# Fitting a Minibinder to a Thioredoxin-like Surface

The binder covered a patch of loops and helix edges on a thioredoxin-like fold domain-containing protein from Bacillota. This surface offered a tryptophan beside a cysteine-proline-histidine segment, a cluster of acidic side chains and a loop rich in tyrosine.

Target sequence: MKNVVMLITDWCPHCKRASSWMEELINENPEYSKVEVRVIDEEKEPEAAKKYDYYYVPTYYVGETKVHEGVPTKEIVKNVFEKALE

Starting minibinder, 93 residues: GRDIRVIIRYRYRGREREVEIRIDDNDKPLTRTLPSDDGEVRVLVRVKDDGRVVVKFQINDRDFAQYVFDPDDDEEDVESDEDVEQEVEVEYN

Predicted structure:
Amino acid sequence: MKNVVMLITDWCPHCKRASSWMEELINENPEYSKVEVRVIDEEKEPEAAKKYDYYYVPTYYVGETKVHEGVPTKEIVKNVFEKALE
Amino acid sequence: GRDIRVIIRYRYRGREREVEIRIDDNDKPLTRTLPSDDGEVRVLVRVKDDGRVVVKFQINDRDFAQYVFDPDDDEEDVESDEDVEQEVEVEYN
């Protein structure tokens, strides 16, 4: 199981929607709650965020691999959980 | 550091508005929340190590847009929610 990092801007609606989808997905499949997701706000933790090579938010990393950058869908967020569980 | 000037032009209640943000070529993102007659304008500017500039802009939890500017290219890359009526310009000194 790999850790997940989610790069966000706190006021971005796509980041908020992605967070809501993560909550929905965990309610639908509690196995997803085993995945540790670290949320890095690029304003509040700029030095941590700088370690990742991204432009658009939200951006998801599973381990060292960027699996998504930009506007997500619920299926994209589901795939993040699935990749972390592999 | 290098002076970078971000100019955002947008329309608000039929009026054209302009926001100017100045940032040094440093690693920390620059965030501004600016009052407007329609609430708040939020801007985040982040400079990448390669000189590219990321600009995020939103009016009142609506009209969110993200821009990537390359100092060596006249074209910007943009990801926005809808028909956002704004123009963003980046100048390097």
């Amino acid at each position: 199981m790999k850790n997940v990092v989610m790069l966000i801007t706190d006021w971005c609606p796509h980041c908020k929607r992605a967070s809501s989808w993560m909550e929905e997905l965990i309610n639908e499949n509690p196995e997803y709650s085993k995945v540790e997701v670290r949320v890095i706000d690029e304003e509040k933790e700029p030095e941590a965020a700088k370690k990742y090579d991204y432009y658009y938010v939200p951006t998801y990393y599973v381990g060292e691999t960027k699996v998504h950058e930009g506007v997500p869908t619920k299926e994209i967020v589901k795939n993040v959980f699935e990749k972390a569980l592999e | 550091g290098r002076d970078i000037r971000v100019i955002i032009r947008y329309r608000y209640r039929g009026r054209e508005r302009e926001v100017e943000i100045r940032i040094d070529d440093n690693d920390k993102p620059l965030t501004r929340t600016l009052p407007s007659d329609d609430g708040e304008v939020r801007v985040l500017v982040r400079v990448k190590d390669d000189g590219r500039v990321v600009v995020k802009f939103q009016i009142n939890d609506r009209d969110f847009a993200q821009y990537v500017f390359d100092p060596d290219d006249d074209e910007e890359d943009v990801e926005s929610d809808e028909d956002v009526e704004q123009e963003v310009e980046v100048e390097y000194n």

All structures and outcomes described here were computed predictions, and real binding may differ.

The binder met this surface mainly with its strands. Strands 3 and 4 faced the target's acidic pair, E42 and E43, while side chains from strands 4, 5 and 6 gathered around target W11 and along the loop from Y54 to V57. Strand 7 reached target Y56, G70 and V71. Each step below changed the binder and was compared with the running best.

## Around the target's tryptophan

In step 1, K56R was likely an improvement on the starting design. On binder strand 5, the lysine had lain against target W11 and V57, formed a salt bridge with E42 and hydrogen-bonded to the backbone of Y55. Arginine kept all of this and added a hydrogen bond to target T9, probably because its broad guanidinium group can donate in several directions at once. Elsewhere, binder K28 met target P46, and binder R46 lost its bond to the target's Y55 backbone. K56R was carried forward.

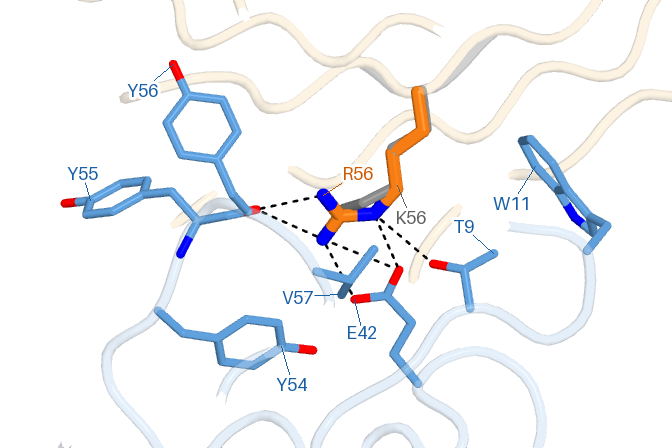
K56R near target T9, W11, E42 and Y55, with the old side chain gray, the new one orange and target residues blue. Dashes in these pictures mark polar contacts in a single prediction; some don't hold up in repeat predictions, and the text doesn't count them.

Step 2 altered the binder by F64S+E79S, and its predicted grip loosened. F64, on strand 6, had covered target W11, C12, P13 and H14, whereas serine touched only P13. E79, on strand 7, had rested against target Y56, G70 and V71 and bonded to the V71 backbone, whereas serine reached only Y56. Both replacements seemed too short, although their costs could not be separated.

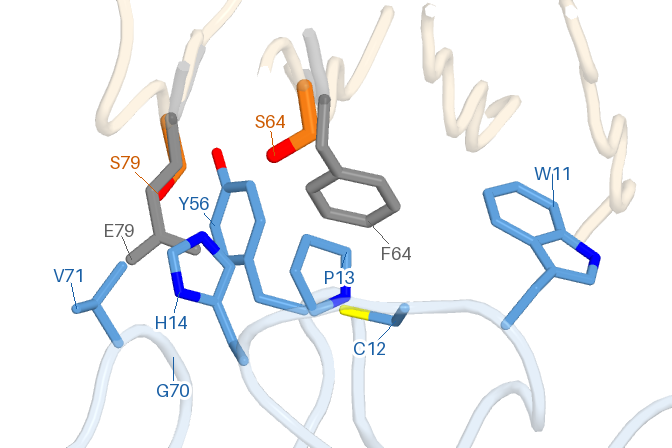
F64S+E79S with target W11 through H14, Y56, G70 and V71.

The variant in step 3, Q58V, was likely on par with the running best. Glutamine on strand 5 had touched target W11, and valine touched P13 as well. The backbone of binder V78 also gained a hydrogen bond to target Y56. These additions brought no clear benefit, and the change was set aside.

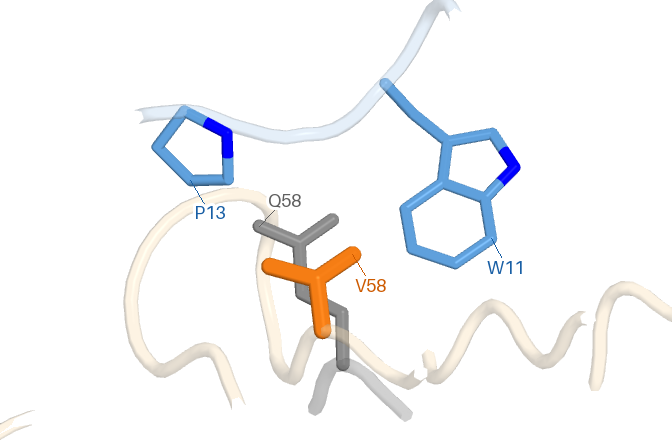
Q58V beside target W11 and P13.

When R42K+Q58V was introduced in step 4, predicted binding improved. Lysine on strand 4 leaned on target W11, as arginine had. V58 again reached target P13 and binder V78 again bonded to target Y56, while binder K28 left target P46. Since Q58V alone had been neutral, the gain appeared to need R42K, either by itself or together with the valine, though the contacts did not show why. The running best now carried R42K+K56R+Q58V.

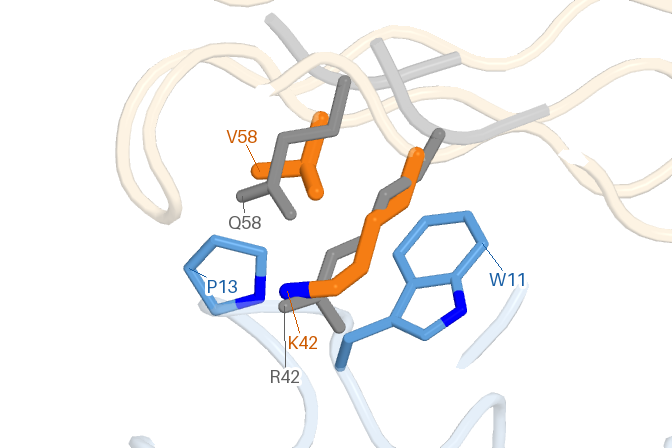
R42K+Q58V beside target W11 and P13.

## The outlying positions and the central strand

E76V, in step 5, could be thought of as neutral for predicted binding. Neither glutamate nor valine at this binder loop position made lasting contact with the target, which may be why exchanging a charge for a hydrophobic group mattered little. The change was not kept.

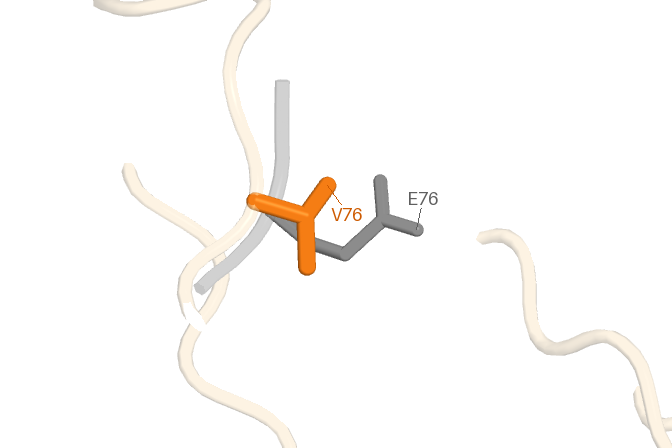
E76V, with no target residue near enough to be drawn.

In step 6, R56N was likely a large setback. Asparagine still touched target W11, but an ordinary hydrogen bond replaced the salt bridge to E42, and the links to T9, Y55 and V57 disappeared. Binder R46 gained bonds to the target's Y54 and Y55 backbone, and binder Q66 settled against target V57, without making up the loss. A short, neutral amide apparently could not tie these parts of the target together.

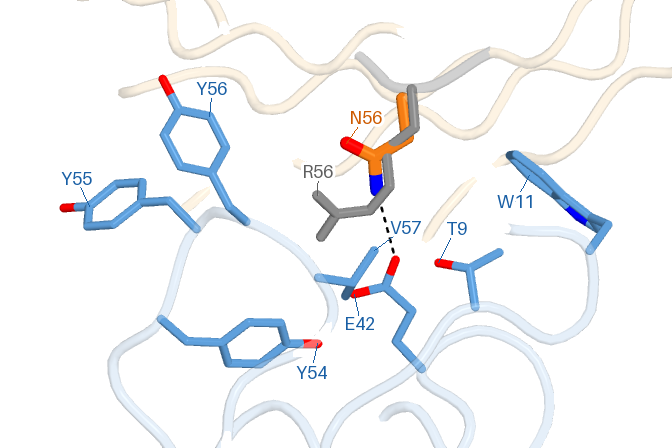
R56N among target T9, W11, E42, Y55 and V57.

Step 7 altered the binder by D24S+D73N, leaving its modelled grip much as it was. Position 24 on strand 2 and position 73 in a loop had no steady target partner before or after. Binder T31 shifted its contacts with target E43 and picked up W11, to no evident advantage. The two negative charges seemed dispensable, and the running best stood.

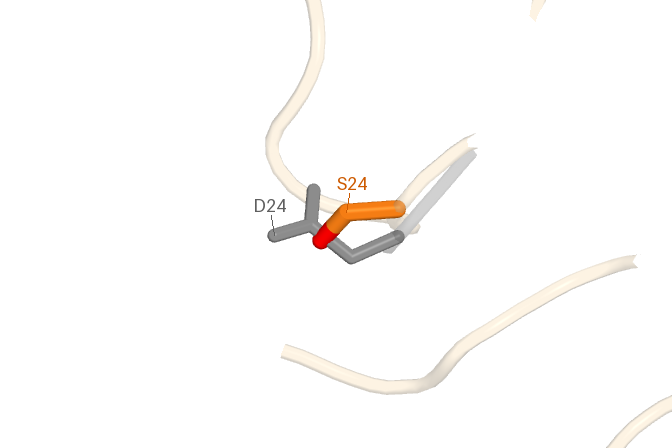
D24S, with no target residue within drawing range.

The variant in step 8, D72E, was predicted to bind more loosely than the running best. This binder loop residue kept its charge and grew by one methylene group, and neither form held a steady contact with the target. The contacts did not explain the result.

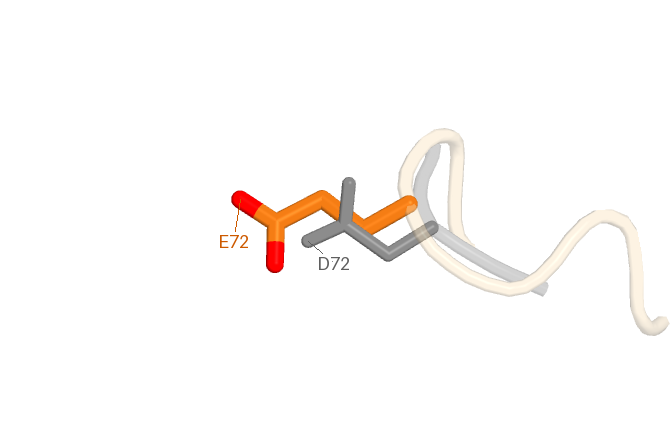
D72E, with no target residue close enough to appear.

When V58T was introduced in step 9, predicted binding stayed about the same. Threonine resembles valine in shape but has a hydroxyl in place of a methyl group. It kept target W11 and lost P13, while binder R46 gained a bond to the target's Y54 backbone. As in step 3, touching P13 from this position seemed to matter little. Valine was retained.

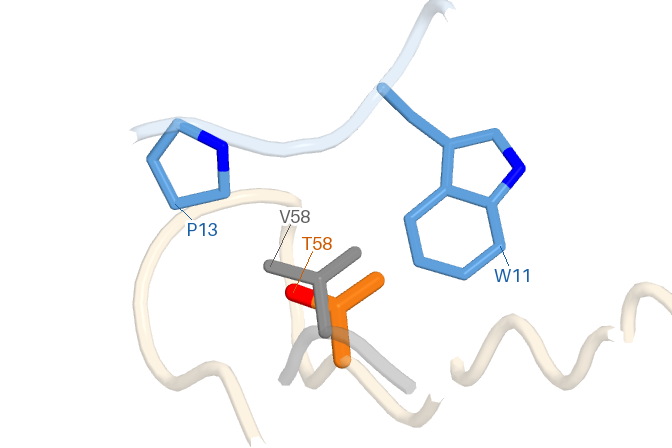
V58T next to target W11 and P13.

R56M+E79Y, in step 10, amounted to a severe downgrade in predicted binding. Methionine lay against target T9, W11 and C12 but supplied neither arginine's salt bridge nor its hydrogen bonds. Tyrosine at 79 touched only target V71, without the backbone bond. Among other shifts, binder F64 lost target W11 and binder V78 lost target Y56. Step 6 suggested that removing arginine was costly in itself, but either change could have contributed here.

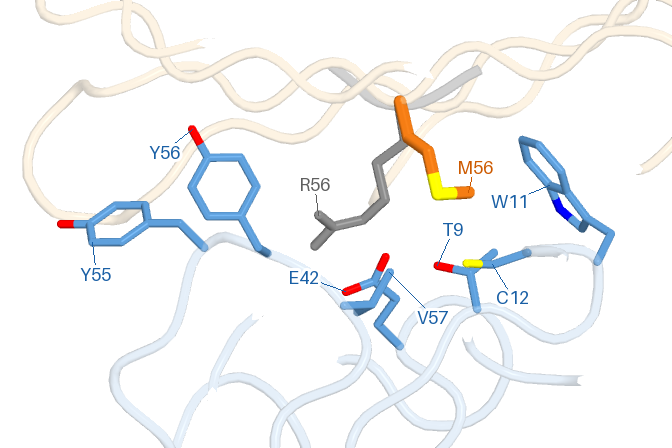
R56M among target T9, W11, C12, E42 and Y55.

## Over the cysteine-proline-histidine segment

In step 11, V58I+F64M was likely a setback. The larger isoleucine added target C12 to the W11 and P13 contacts of valine, while methionine kept C12, P13 and H14 but lost W11. Binder K42 and R56 also came away from target W11, although binder T31 gained it. A disturbed fit around the tryptophan was a plausible cause, attributable to neither change alone.

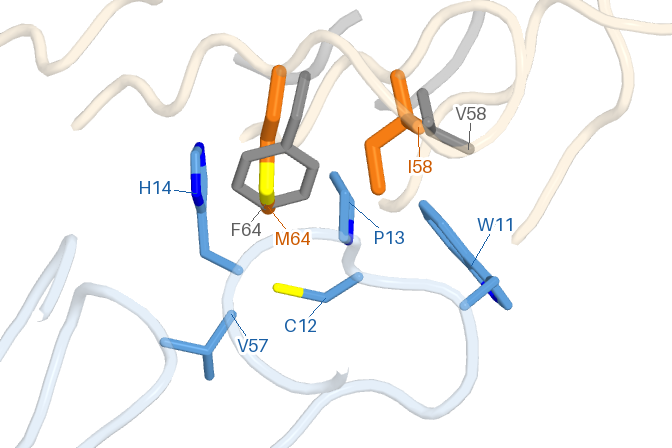
V58I+F64M with target W11 through H14 and V57.

Step 12 altered the binder by F64Y+Q66E, and its expected grip slackened. Both strand 6 positions kept their partners: tyrosine covered target W11 through H14, and glutamate touched Y56 and bonded to the V57 backbone. Nearby, however, binder V58 lost target P13, and binder D77 and V78 lost hydrogen bonds to target Y56. The added hydroxyl or the new charge may have been awkward to accommodate, since polar groups pay a price for leaving water.

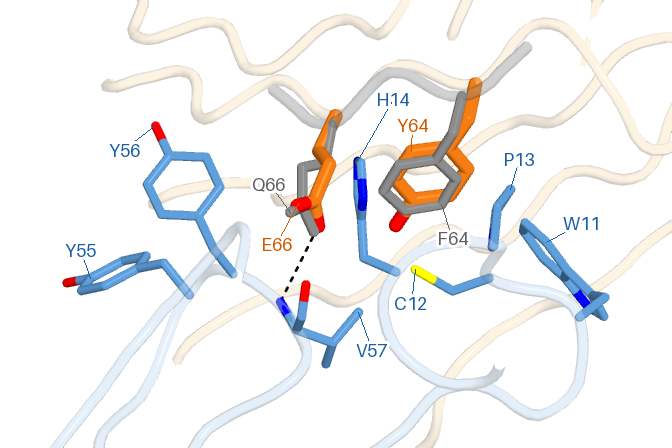
F64Y+Q66E with target W11 through H14 and Y55 through V57.

The variant in step 13, T31N+F64V, likely matched the running best and was not adopted. Asparagine on strand 3 preserved threonine's hydrogen bond to target E43, though not its packing. Valine kept target C12, P13 and H14, but both it and binder R56 lost W11. New contacts from binder K28 to target P46 and from binder R46 to the target's Y54 backbone may have compensated. In this pairing, at least, position 64 did not seem to need an aromatic ring.

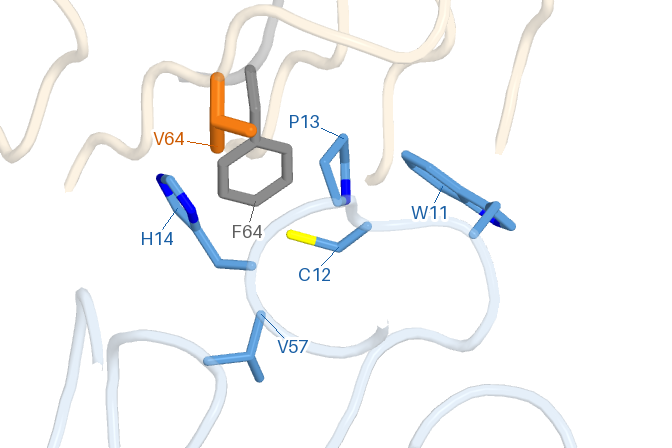
F64V facing target W11 through H14 and V57.

## The acidic pair and the tyrosine loop

When R56G was introduced in step 14, predicted binding weakened sharply. With no side chain, glycine only grazed target W11 and gave up T9, E42, Y55 and V57. Binder L44 reached target T9 and binder R46 bonded to the target's Y55 backbone, but these neighbors appeared to be poor substitutes. Glycine's flexibility may also have unsettled the strand.

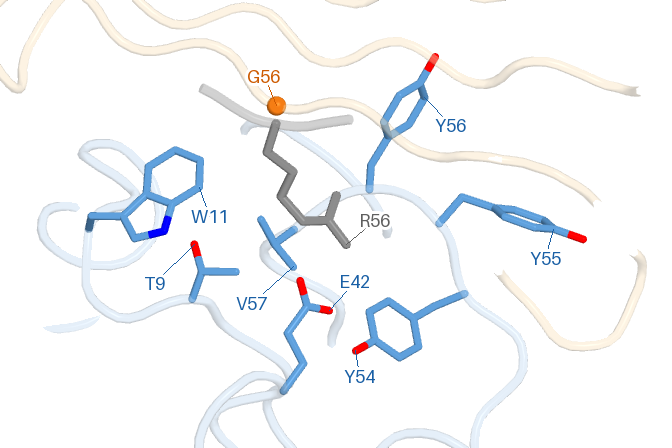
R56G among target T9, W11, E42, Y55 and V57.

K42Q+L44I, in step 15, was best regarded as a downgrade in predicted binding. On strand 4, glutamine still touched target W11, and isoleucine added E43 to leucine's contacts with W11 and E42. Binder R56 lost target W11, but that had also happened in step 13 without a net penalty. Removing a positive charge near an acidic surface, or moving the branch point at 44, might have been responsible; the contacts left this open.

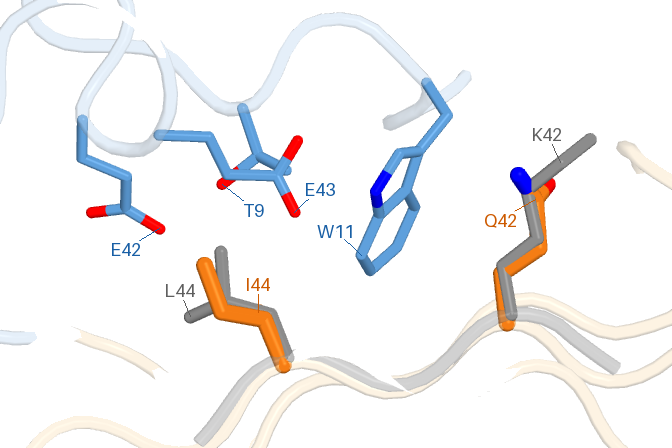
K42Q+L44I near target T9, W11, E42 and E43.

In step 16, E79Q was likely a setback. Although close to glutamate in size, glutamine kept only target Y56, losing the packing against G70 and V71 and the bond to the V71 backbone. Binder D77 gained packing against target Y56. The carboxylate, a stronger hydrogen-bond acceptor than an amide, probably helped to hold this edge of the interface, consistent with steps 2 and 10.

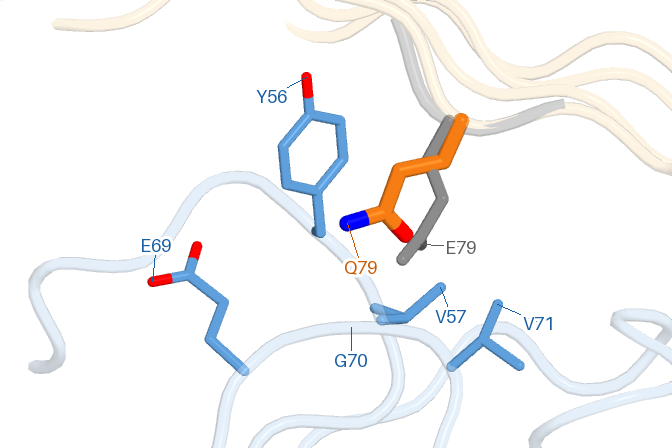
E79Q beside target Y56, G70 and V71.

## The interface as a whole

The best design was that of step 4, R42K+K56R+Q58V. It was predicted to bind far better than the starting design, and its interface was modelled with confidence.

Final sequence: GRDIRVIIRYRYRGREREVEIRIDDNDKPLTRTLPSDDGEVKVLVRVKDDGRVVVRFVINDRDFAQYVFDPDDDEEDVESDEDVEQEVEVEYN

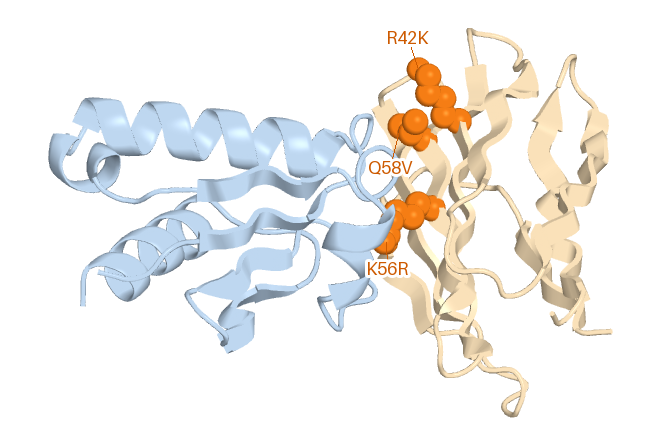
The final complex, with the target pale blue, the binder pale orange and the side chains of R42K+K56R+Q58V as orange spheres.

Above all, the predictions favored arginine at binder position 56, where a long, positive hydrogen-bond donor joined target T9, E42 and the Y55 backbone while lying against W11 and V57. Lysine served less well, and every variant with an uncharged residue there fared far worse. They also favored glutamate at binder position 79, reaching the backbone of target V71.

Around target W11 and P13, the favored binder set was K42, L44, V58 and F64. Position 58 tolerated threonine, and position 64 tolerated valine alongside T31N, whereas serine, methionine and tyrosine at 64 appeared only in pairs that weakened predicted binding. Binder R46, K48 and D49 supplied further salt bridges, and R52, V54 and V68 lined the target's tyrosines, though none of these was varied.

The predictions argued against removing the charge at 56 or 79, and against the pairs K42Q+L44I and F64Y+Q66E, however conservative they looked. Changes away from the interface brought no predicted gain, and D72E suggested that they were not always harmless.